# Designing a minibinder against a TIGR03067 domain-containing protein

The target is a TIGR03067 domain-containing protein from Gemmataceae, and the sequence used may be a single domain of it.

Target sequence: MTPIAYALSVLFTLAALTAEPDSELTEFQGVWVIAEASLAGRDHLDDFKGMTLTVTDSKYQIDFKENSDKGALKIDATKKPKQIDLTTSRAGPFKGRTLPGIYEFKGGTVVLCLNSEKPDRPSAFEAKEKTPIMLLTFRREKK

Starting binder, 80 residues: SIAEEFIRLLREALRKLRNLLERAPEPFKKLIEATIEFAERVLKEVEELGERVDVEKVIEALKGIAYYISIFEEIVKRWE

Co-folded model of the target and the binder:
């Protein structure tokens, strides 16, 4: 492979990666308020009422009551379902731990399905019974 | 002393976590167990170091433990 052909291959690959994540990540920006919550097949919305998700660039913050979680947000919109990773930076038992998940935008909402305990990524938007999977719907906060 | 107060707070947190573990649905027990193990490690460190402990580090650990206790309490409340 000639040096020019290699350089063009690298540039093409880099452009493809930046084009897709940037557009979906832009849609994620801002403040989102919890609208639905299912854990292990049970509805928990009333229990988590008031929870918010704030996305700024590639960072997230979840606020609940007087407490918060924060960390890095990474997405891959080229997958089916589209993938999201939340990596917490909060001090505690899970610092640096990544919660693998899937996401989908639906009008003014985003649905997240996250595995809270295991490294396995959910394959469907379902909080199955007897699993640590969380199915969360956030609605964009009106300004 | 600060170390004695940290020990008191950690033991209270552990008591809460052990109660939550007994009541928790199976899928979430491992998360509670991990939090207990973390709190036990912090407690051991405070007991060993006494007044030499890194105060800011222990405060941040206690805040983290409190965050997860609040989440576990809401999860367990639904299962009661």
């Amino acid at each position: 492979m000639t040096p020019i052909a290699y350089a063009l291959s690298v540039l093409f690959t880099l452009a493809a990666l930046t084009a897709e994540p940037d557009s979906e990540l832009t849609e994620f920006q801002g403040v989102w308020v919890i609208a639905e919550a299912s854990l292990a097949g049970r509805d928990h919305l009333d229990d988590f009422k008031g929870m918010t998700l704030t996305v700024t660039d590639s960072k997230y913050q979840i606020d609940f009551k007087e407490n918060s979680d924060k960390g890095a947000l990474k997405i891959d919109a080229t997958k089916k379902p589209k993938q999201i990773d939340l990596t917490t930076s909060r001090a505690g038992p899970f610092k640096g731990r990544t919660l693998p998940g899937i996401y989908e935008f639906k009008g003014g909402t985003v649905v997240l399905c996250l595995n809270s305990e295991k490294p396995d990524r959910p394959s469907a938007f379902e909080a199955k019974e007897k699993t640590p999977i969380m199915l969360l719907t956030f609605r964009r906060e009106k300004k | 002393s600060i170390a004695e107060e940290f020990i008191r707070l950690l033991r209270e947190a552990l008591r809460k976590l052990r109660n939550l573990l007994e009541r928790a649905p199976e899928p979430f027990k491992k998360l509670i167990e991990a939090t207990i193990e973390f709190a036990e490690r912090v407690l051991k460190e405070v007991e060993e170091l006494g007044e030499r402990v890194d105060v800011e580090k222990v405060i941040e650990a206690l805040k983290g433990i409190a965050y997860y206790i609040s989440i576990f309490e809401e999860i367990v409340k639904r299962w009661e």

The site spans strands, loops and a short helical stretch. It combines nonpolar target residues, including Leu39, Phe48, Phe64, Pro93 and Phe94, with charged ones such as Arg42, Asp47, Lys65, Arg90 and Glu117. The binder meets it with its second and third helices.

All structures and binding outcomes here are computational predictions, not measurements. Each variant makes one replacement in the parent, the best binder design so far.

## 1. P27L

Q: What happens when P27L puts leucine in the binder's second helix?

A: The variant scores about level with the parent, which is kept. Leucine rests against target Lys130, Thr131 and Pro132, as proline does, suggesting that this loop accepts either. Elsewhere, contacts appear at binder Glu60 and Ser70 and disappear at Phe28 and Lys30.

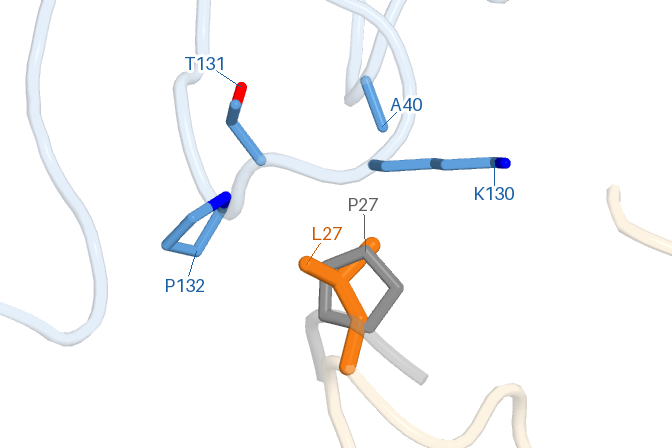
P27L with target Lys130, Thr131 and Pro132, showing the old side chain in gray, the new in orange and target residues in blue. The close-ups each come from a single predicted structure, whose polar contacts are dashed; some don't hold up in repeat predictions, and the text doesn't count them.

## 2. W79M

Q: How does W79M, near the end of the third helix, fare?

A: It is computed to be neutral and is not adopted. Tryptophan lies against target Ala40, Arg42 and His44, while methionine keeps only Arg42. The large ring's wider reach apparently adds little.

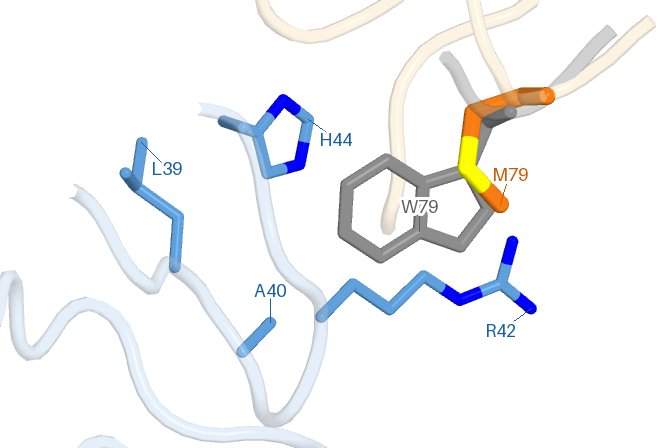
W79M beside target Ala40, Arg42 and His44.

## 3. W79Y

Q: What does tyrosine do at that position, in W79Y?

A: This variant scores above the parent and takes its place. Like methionine, tyrosine packs only against target Arg42, but binder Ser70 now meets target Phe64, and binder Glu74 gains a backbone hydrogen bond to target His44. The benefit may come from how the helix settles onto the site.

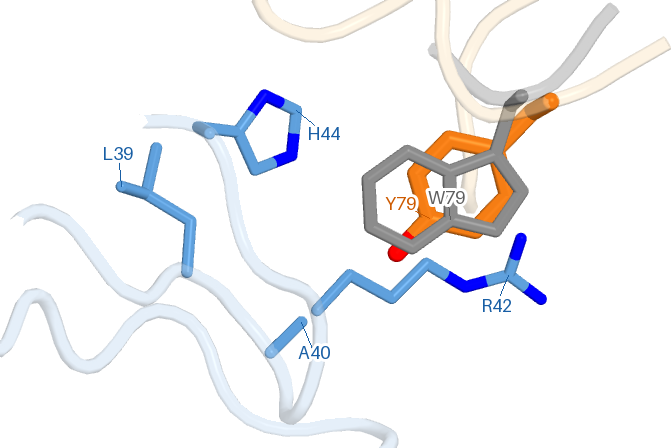
W79Y beside target Ala40, Arg42 and His44.

## 4. A34I

Q: What comes of enlarging a second-helix alanine with A34I?

A: The result is roughly a tie, so alanine stays. Both side chains touch target Phe94, and the added bulk finds no new partner.

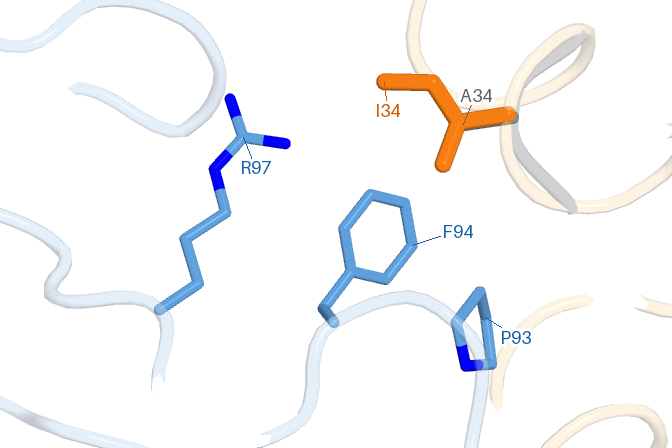
A34I near target Pro93 and Phe94.

## 5. Y79L

Q: How does Y79L, from an aromatic to a branched side chain, compare?

A: It is computed to be unfavorable. Leucine only grazes target Arg42. Binder Ser70 leaves target Phe64, and binder Glu74 and Arg78 lose backbone hydrogen bonds to target His44 and Arg42, respectively. Tryptophan, methionine and tyrosine all pack against Arg42, so reaching it may help anchor the helix end.

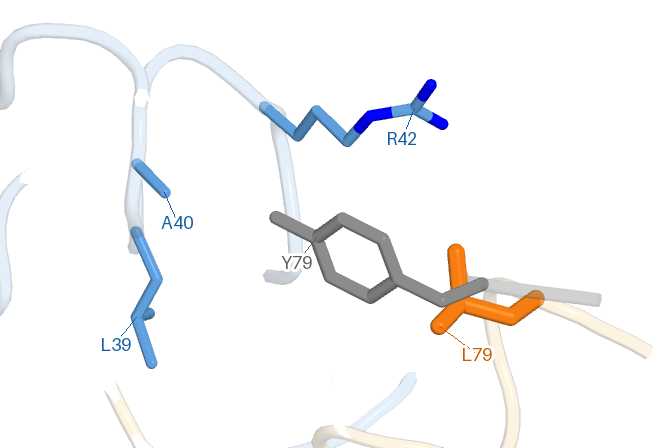
Y79L with target Leu39, Ala40 and Arg42.

## 6. E74K

Q: What follows when E74K reverses a charge in the third helix?

A: The variant scores below the parent. Glutamate forms a salt bridge with target Lys65, despite lying near the negative Asp47. Lysine keeps the packing against target Asp47, Phe48 and Phe64 but brings a positive charge close to Lys65. Trading attraction for repulsion there probably contributes, as may the loss of Phe64 contacts by binder Ser70 and Ile71.

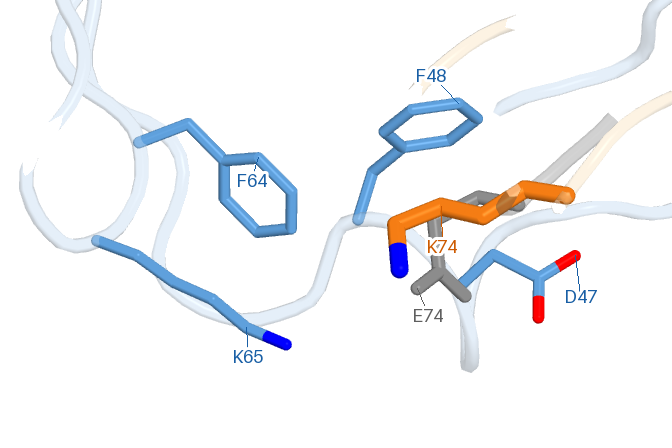
E74K among target Asp47, Phe48, Phe64 and Lys65.

## 7. L31P

Q: What is the effect of L31P in the second helix?

A: The replacement is computed to be unfavorable. Leucine touches target Phe94, Ser116 and Glu117, whereas proline retains only Glu117. Losing nonpolar contact with Phe94 is a likely cost. Proline also lacks the backbone hydrogen used in helical hydrogen bonding and may strain the helix.

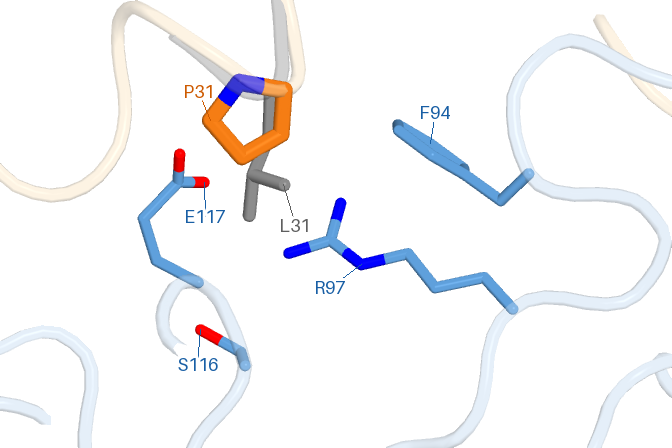
L31P with target Phe94, Ser116 and Glu117.

## 8. E74H

Q: How does histidine compare with glutamate in E74H?

A: It scores far below the parent. Histidine preserves the packing and hydrogen bonds to the backbone of target Asp47, but the salt bridge to target Lys65 disappears, as does binder Ser70's contact with target Phe64. Both replacements here lose that bridge, suggesting that it matters, though the contacts do not explain why histidine costs more.

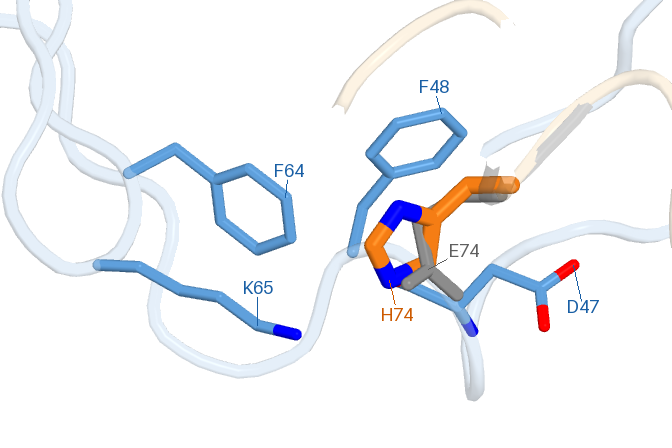
E74H among target Asp47, Phe48, Phe64 and Lys65.

## 9. Y68D

Q: What happens when Y68D exchanges a third-helix ring for a short acidic side chain?

A: It is computed to be strongly favorable, and the new parent carries W79Y+Y68D. Tyrosine lies against target Pro93 and Phe94; aspartate instead forms a salt bridge with target Arg90. Binder Ala34 takes over from Thr35 in touching target Pro93, and binder Tyr79 gains a hydrogen bond to target Arg42. Charge pairing plausibly drives the gain, perhaps helped by the room the ring vacates.

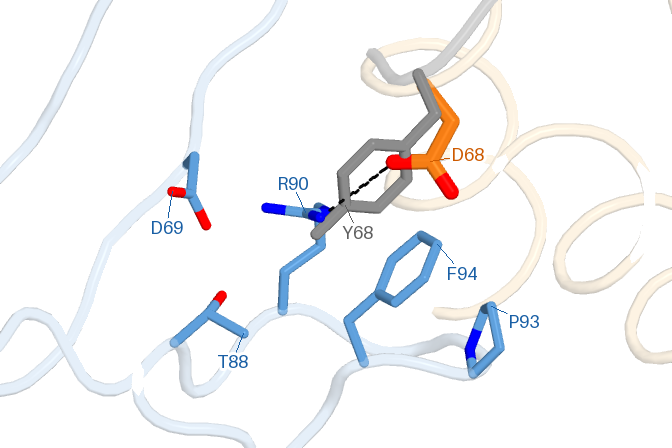
Y68D near target Arg90, Pro93 and Phe94.

## 10. Y67K

Q: How does the neighboring tyrosine respond to Y67K?

A: This variant scores far below the parent. Binder Tyr67 lies across target Asn67, Ser68, Asp69 and Arg90. The lysine variant cannot be placed reliably on the target, so its contacts are unknown. A flexible, charged chain may be a poor substitute for a broad ring here.

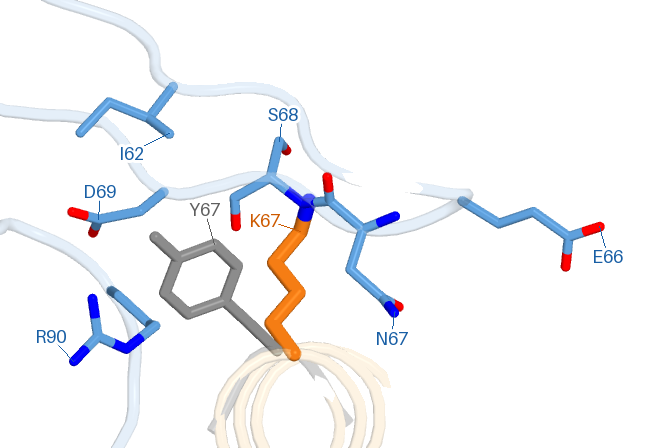
Y67K laid onto the parent's pose, with target Asn67, Ser68, Asp69 and Arg90.

## 11. Y67F

Q: What if Y67F removes only that tyrosine's hydroxyl?

A: The outcome is essentially unchanged, and tyrosine stays. Phenylalanine keeps the same partners and also reaches target Ile62. Together with the lysine result, this suggests that the ring matters and the hydroxyl is dispensable.

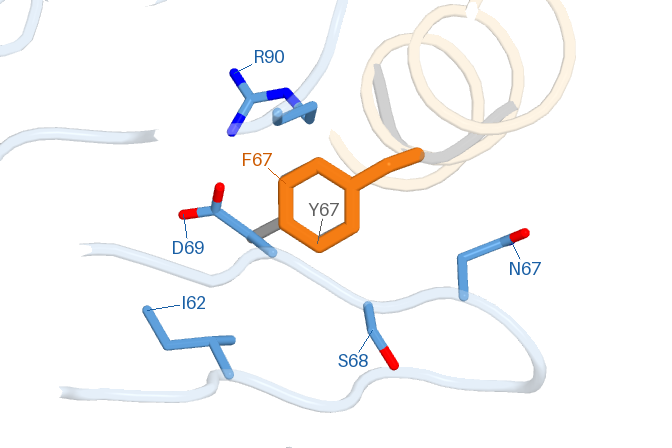
Y67F with target Ile62, Asn67, Ser68, Asp69 and Arg90.

## 12. A34I

Q: How does A34I fare now that the parent carries Asp68?

A: This time it scores below the parent. Alanine and isoleucine both touch target Pro93 and Phe94, so the contacts alone offer no explanation. Because the same replacement is neutral before Y68D, the adjusted fit against this loop may leave less room for bulk.

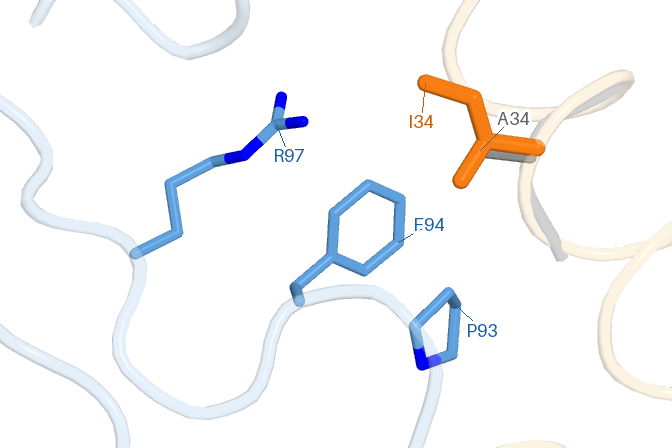
A34I beside target Pro93, Phe94 and Arg97.

## 13. L31I

Q: What does moving the side chain's branch point with L31I do?

A: It is computed to be neutral, leaving leucine in place. Isoleucine gives up target Ser116 but holds Phe94 and Glu117. Compared with proline, it preserves nonpolar packing on Phe94 and an ordinary helical backbone, either of which could explain the tolerance.

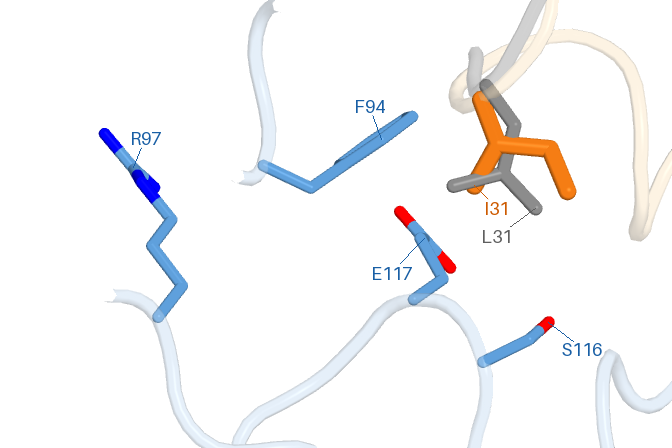
L31I with target Phe94, Ser116 and Glu117.

## 14. R78A

Q: What results from trimming a third-helix arginine with R78A?

A: The variant scores on a par with the parent and is not kept. Alanine still touches target His44, but loses arginine's salt bridge to target Asp47 and hydrogen bond to the Asp43 backbone. Some packing on target Leu39 and Phe48 also goes. Binder Lys77 picks up a salt bridge with Asp47, which may compensate.

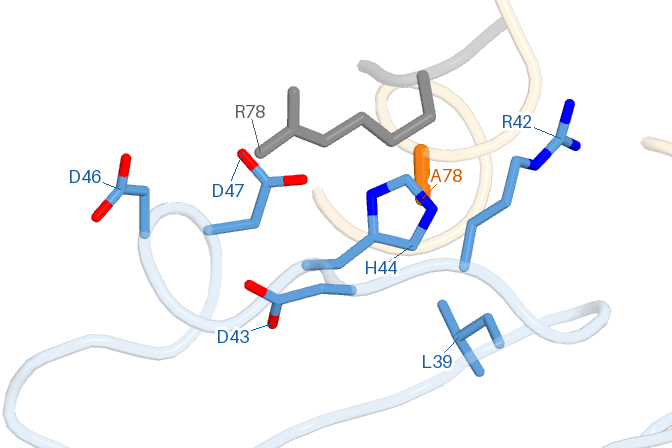
R78A near target Arg42, Asp43, His44 and Asp47.

## 15. E60A

Q: What happens when E60A removes a negative charge earlier in that helix?

A: The computed effect is negligible, so the parent stands. Glutamate and alanine each just brush target Ala91, leaving little direct interaction to lose.

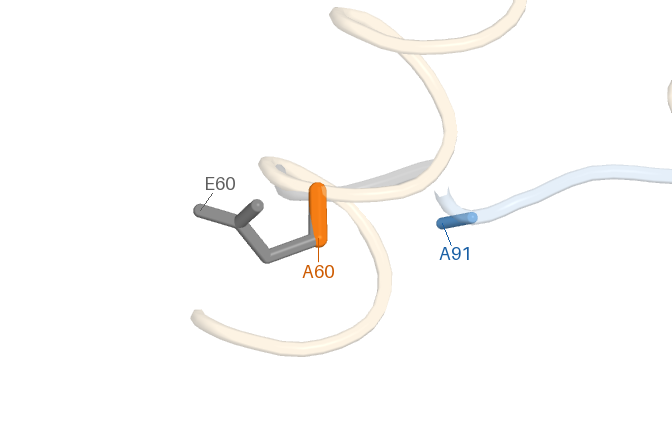
E60A near target Ala91.

## 16. E60D

Q: What about E60D, which keeps the charge on a shorter chain?

A: It also scores about even and is not adopted. Aspartate makes the same marginal approach to target Ala91, consistent with a position at the fringe of the interface.

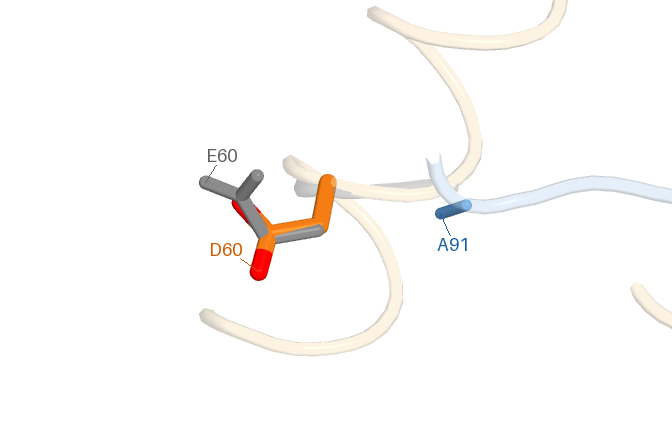
E60D near target Ala91.

## 17. I75A

Q: How does shrinking a nonpolar third-helix residue with I75A turn out?

A: The replacement is computed to be neutral, and isoleucine remains. Isoleucine packs against target Leu39, while alanine scarcely reaches Leu39, His44 or Phe48. Other contacts vanish too, including binder Tyr79's hydrogen bond to target Arg42. The contacts do not explain why these losses cost so little.

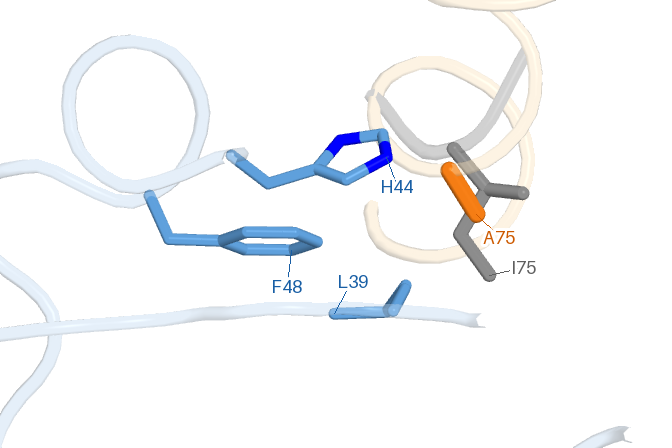
I75A with target Leu39, His44 and Phe48.

## 18. F38L

Q: How does leucine compare with the second-helix phenylalanine in F38L?

A: It is computed to be strongly unfavorable. Both side chains meet target Gly92 and Pro93, and a flat ring may cover glycine's exposed backbone and proline's ring better than leucine can. Binder Tyr79 loses its hydrogen bond to target Arg42, but the neutral I75A loses it too, so that alone seems insufficient.

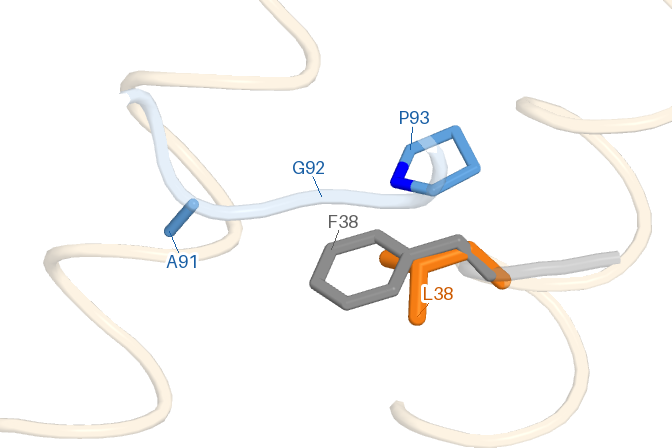
F38L beside target Ala91, Gly92 and Pro93.

## 19. S70T

Q: What does S70T do by adding a methyl group in the third helix?

A: It scores about level with the parent, so serine stays. Threonine keeps serine's contact with target Phe64, adds one with Lys65 and hydrogen bonds to target Asn67. These extra contacts bring no clear gain in predicted binding.

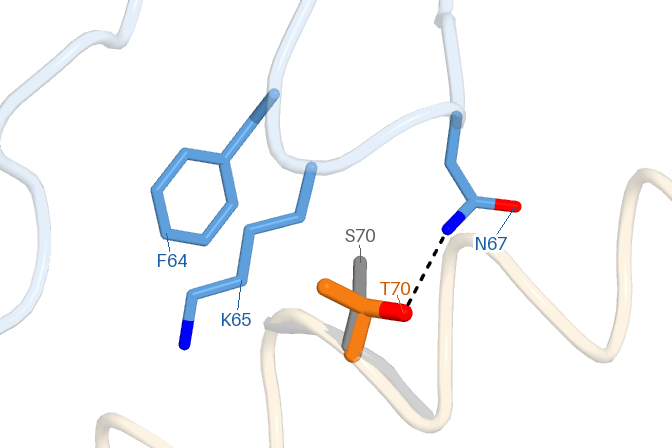
S70T with target Phe64, Lys65 and Asn67.

## The final design

The best design is W79Y+Y68D. It scores far above the starting binder, and its interface is predicted with confidence.

Final sequence: SIAEEFIRLLREALRKLRNLLERAPEPFKKLIEATIEFAERVLKEVEELGERVDVEKVIEALKGIAYDISIFEEIVKRYE

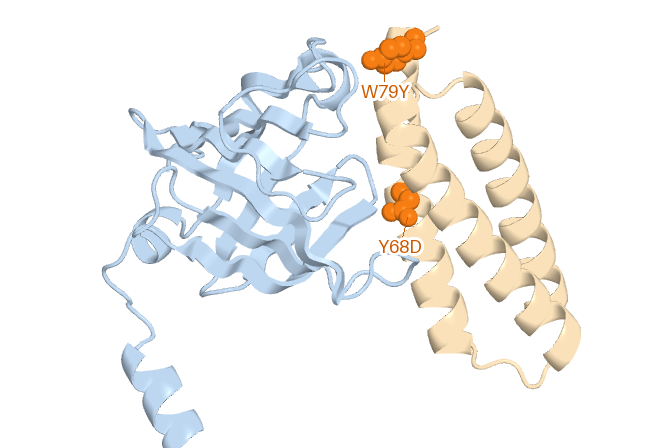
The final complex, with the target in pale blue, the binder in pale orange and the side chains changed by W79Y+Y68D as orange spheres.

## What this target wants from a binder

The predictions favor acidic binder residues facing the target's positive charges: Asp68 opposite Arg90, and Glu74 opposite Lys65. They also favor aromatic rings, with binder Phe38 over target Gly92 and Pro93, and tyrosine or phenylalanine at binder position 67 across the target strand from Asn67 to Asp69.

At binder position 79, tyrosine against target Arg42 does best among the residues tried. Near target Phe94, the predictions favor leucine or isoleucine at binder position 31 and, once Asp68 is present, a small alanine at 34. Binder positions 27, 60, 70, 75 and 78 tolerate the single replacements tried, though combinations are untested.

The binder replacements to avoid, by these predictions, are lysine at 67, histidine at 74 and leucine at 38 above all, followed by lysine at 74, proline at 31, leucine at 79, and isoleucine at 34 alongside Asp68.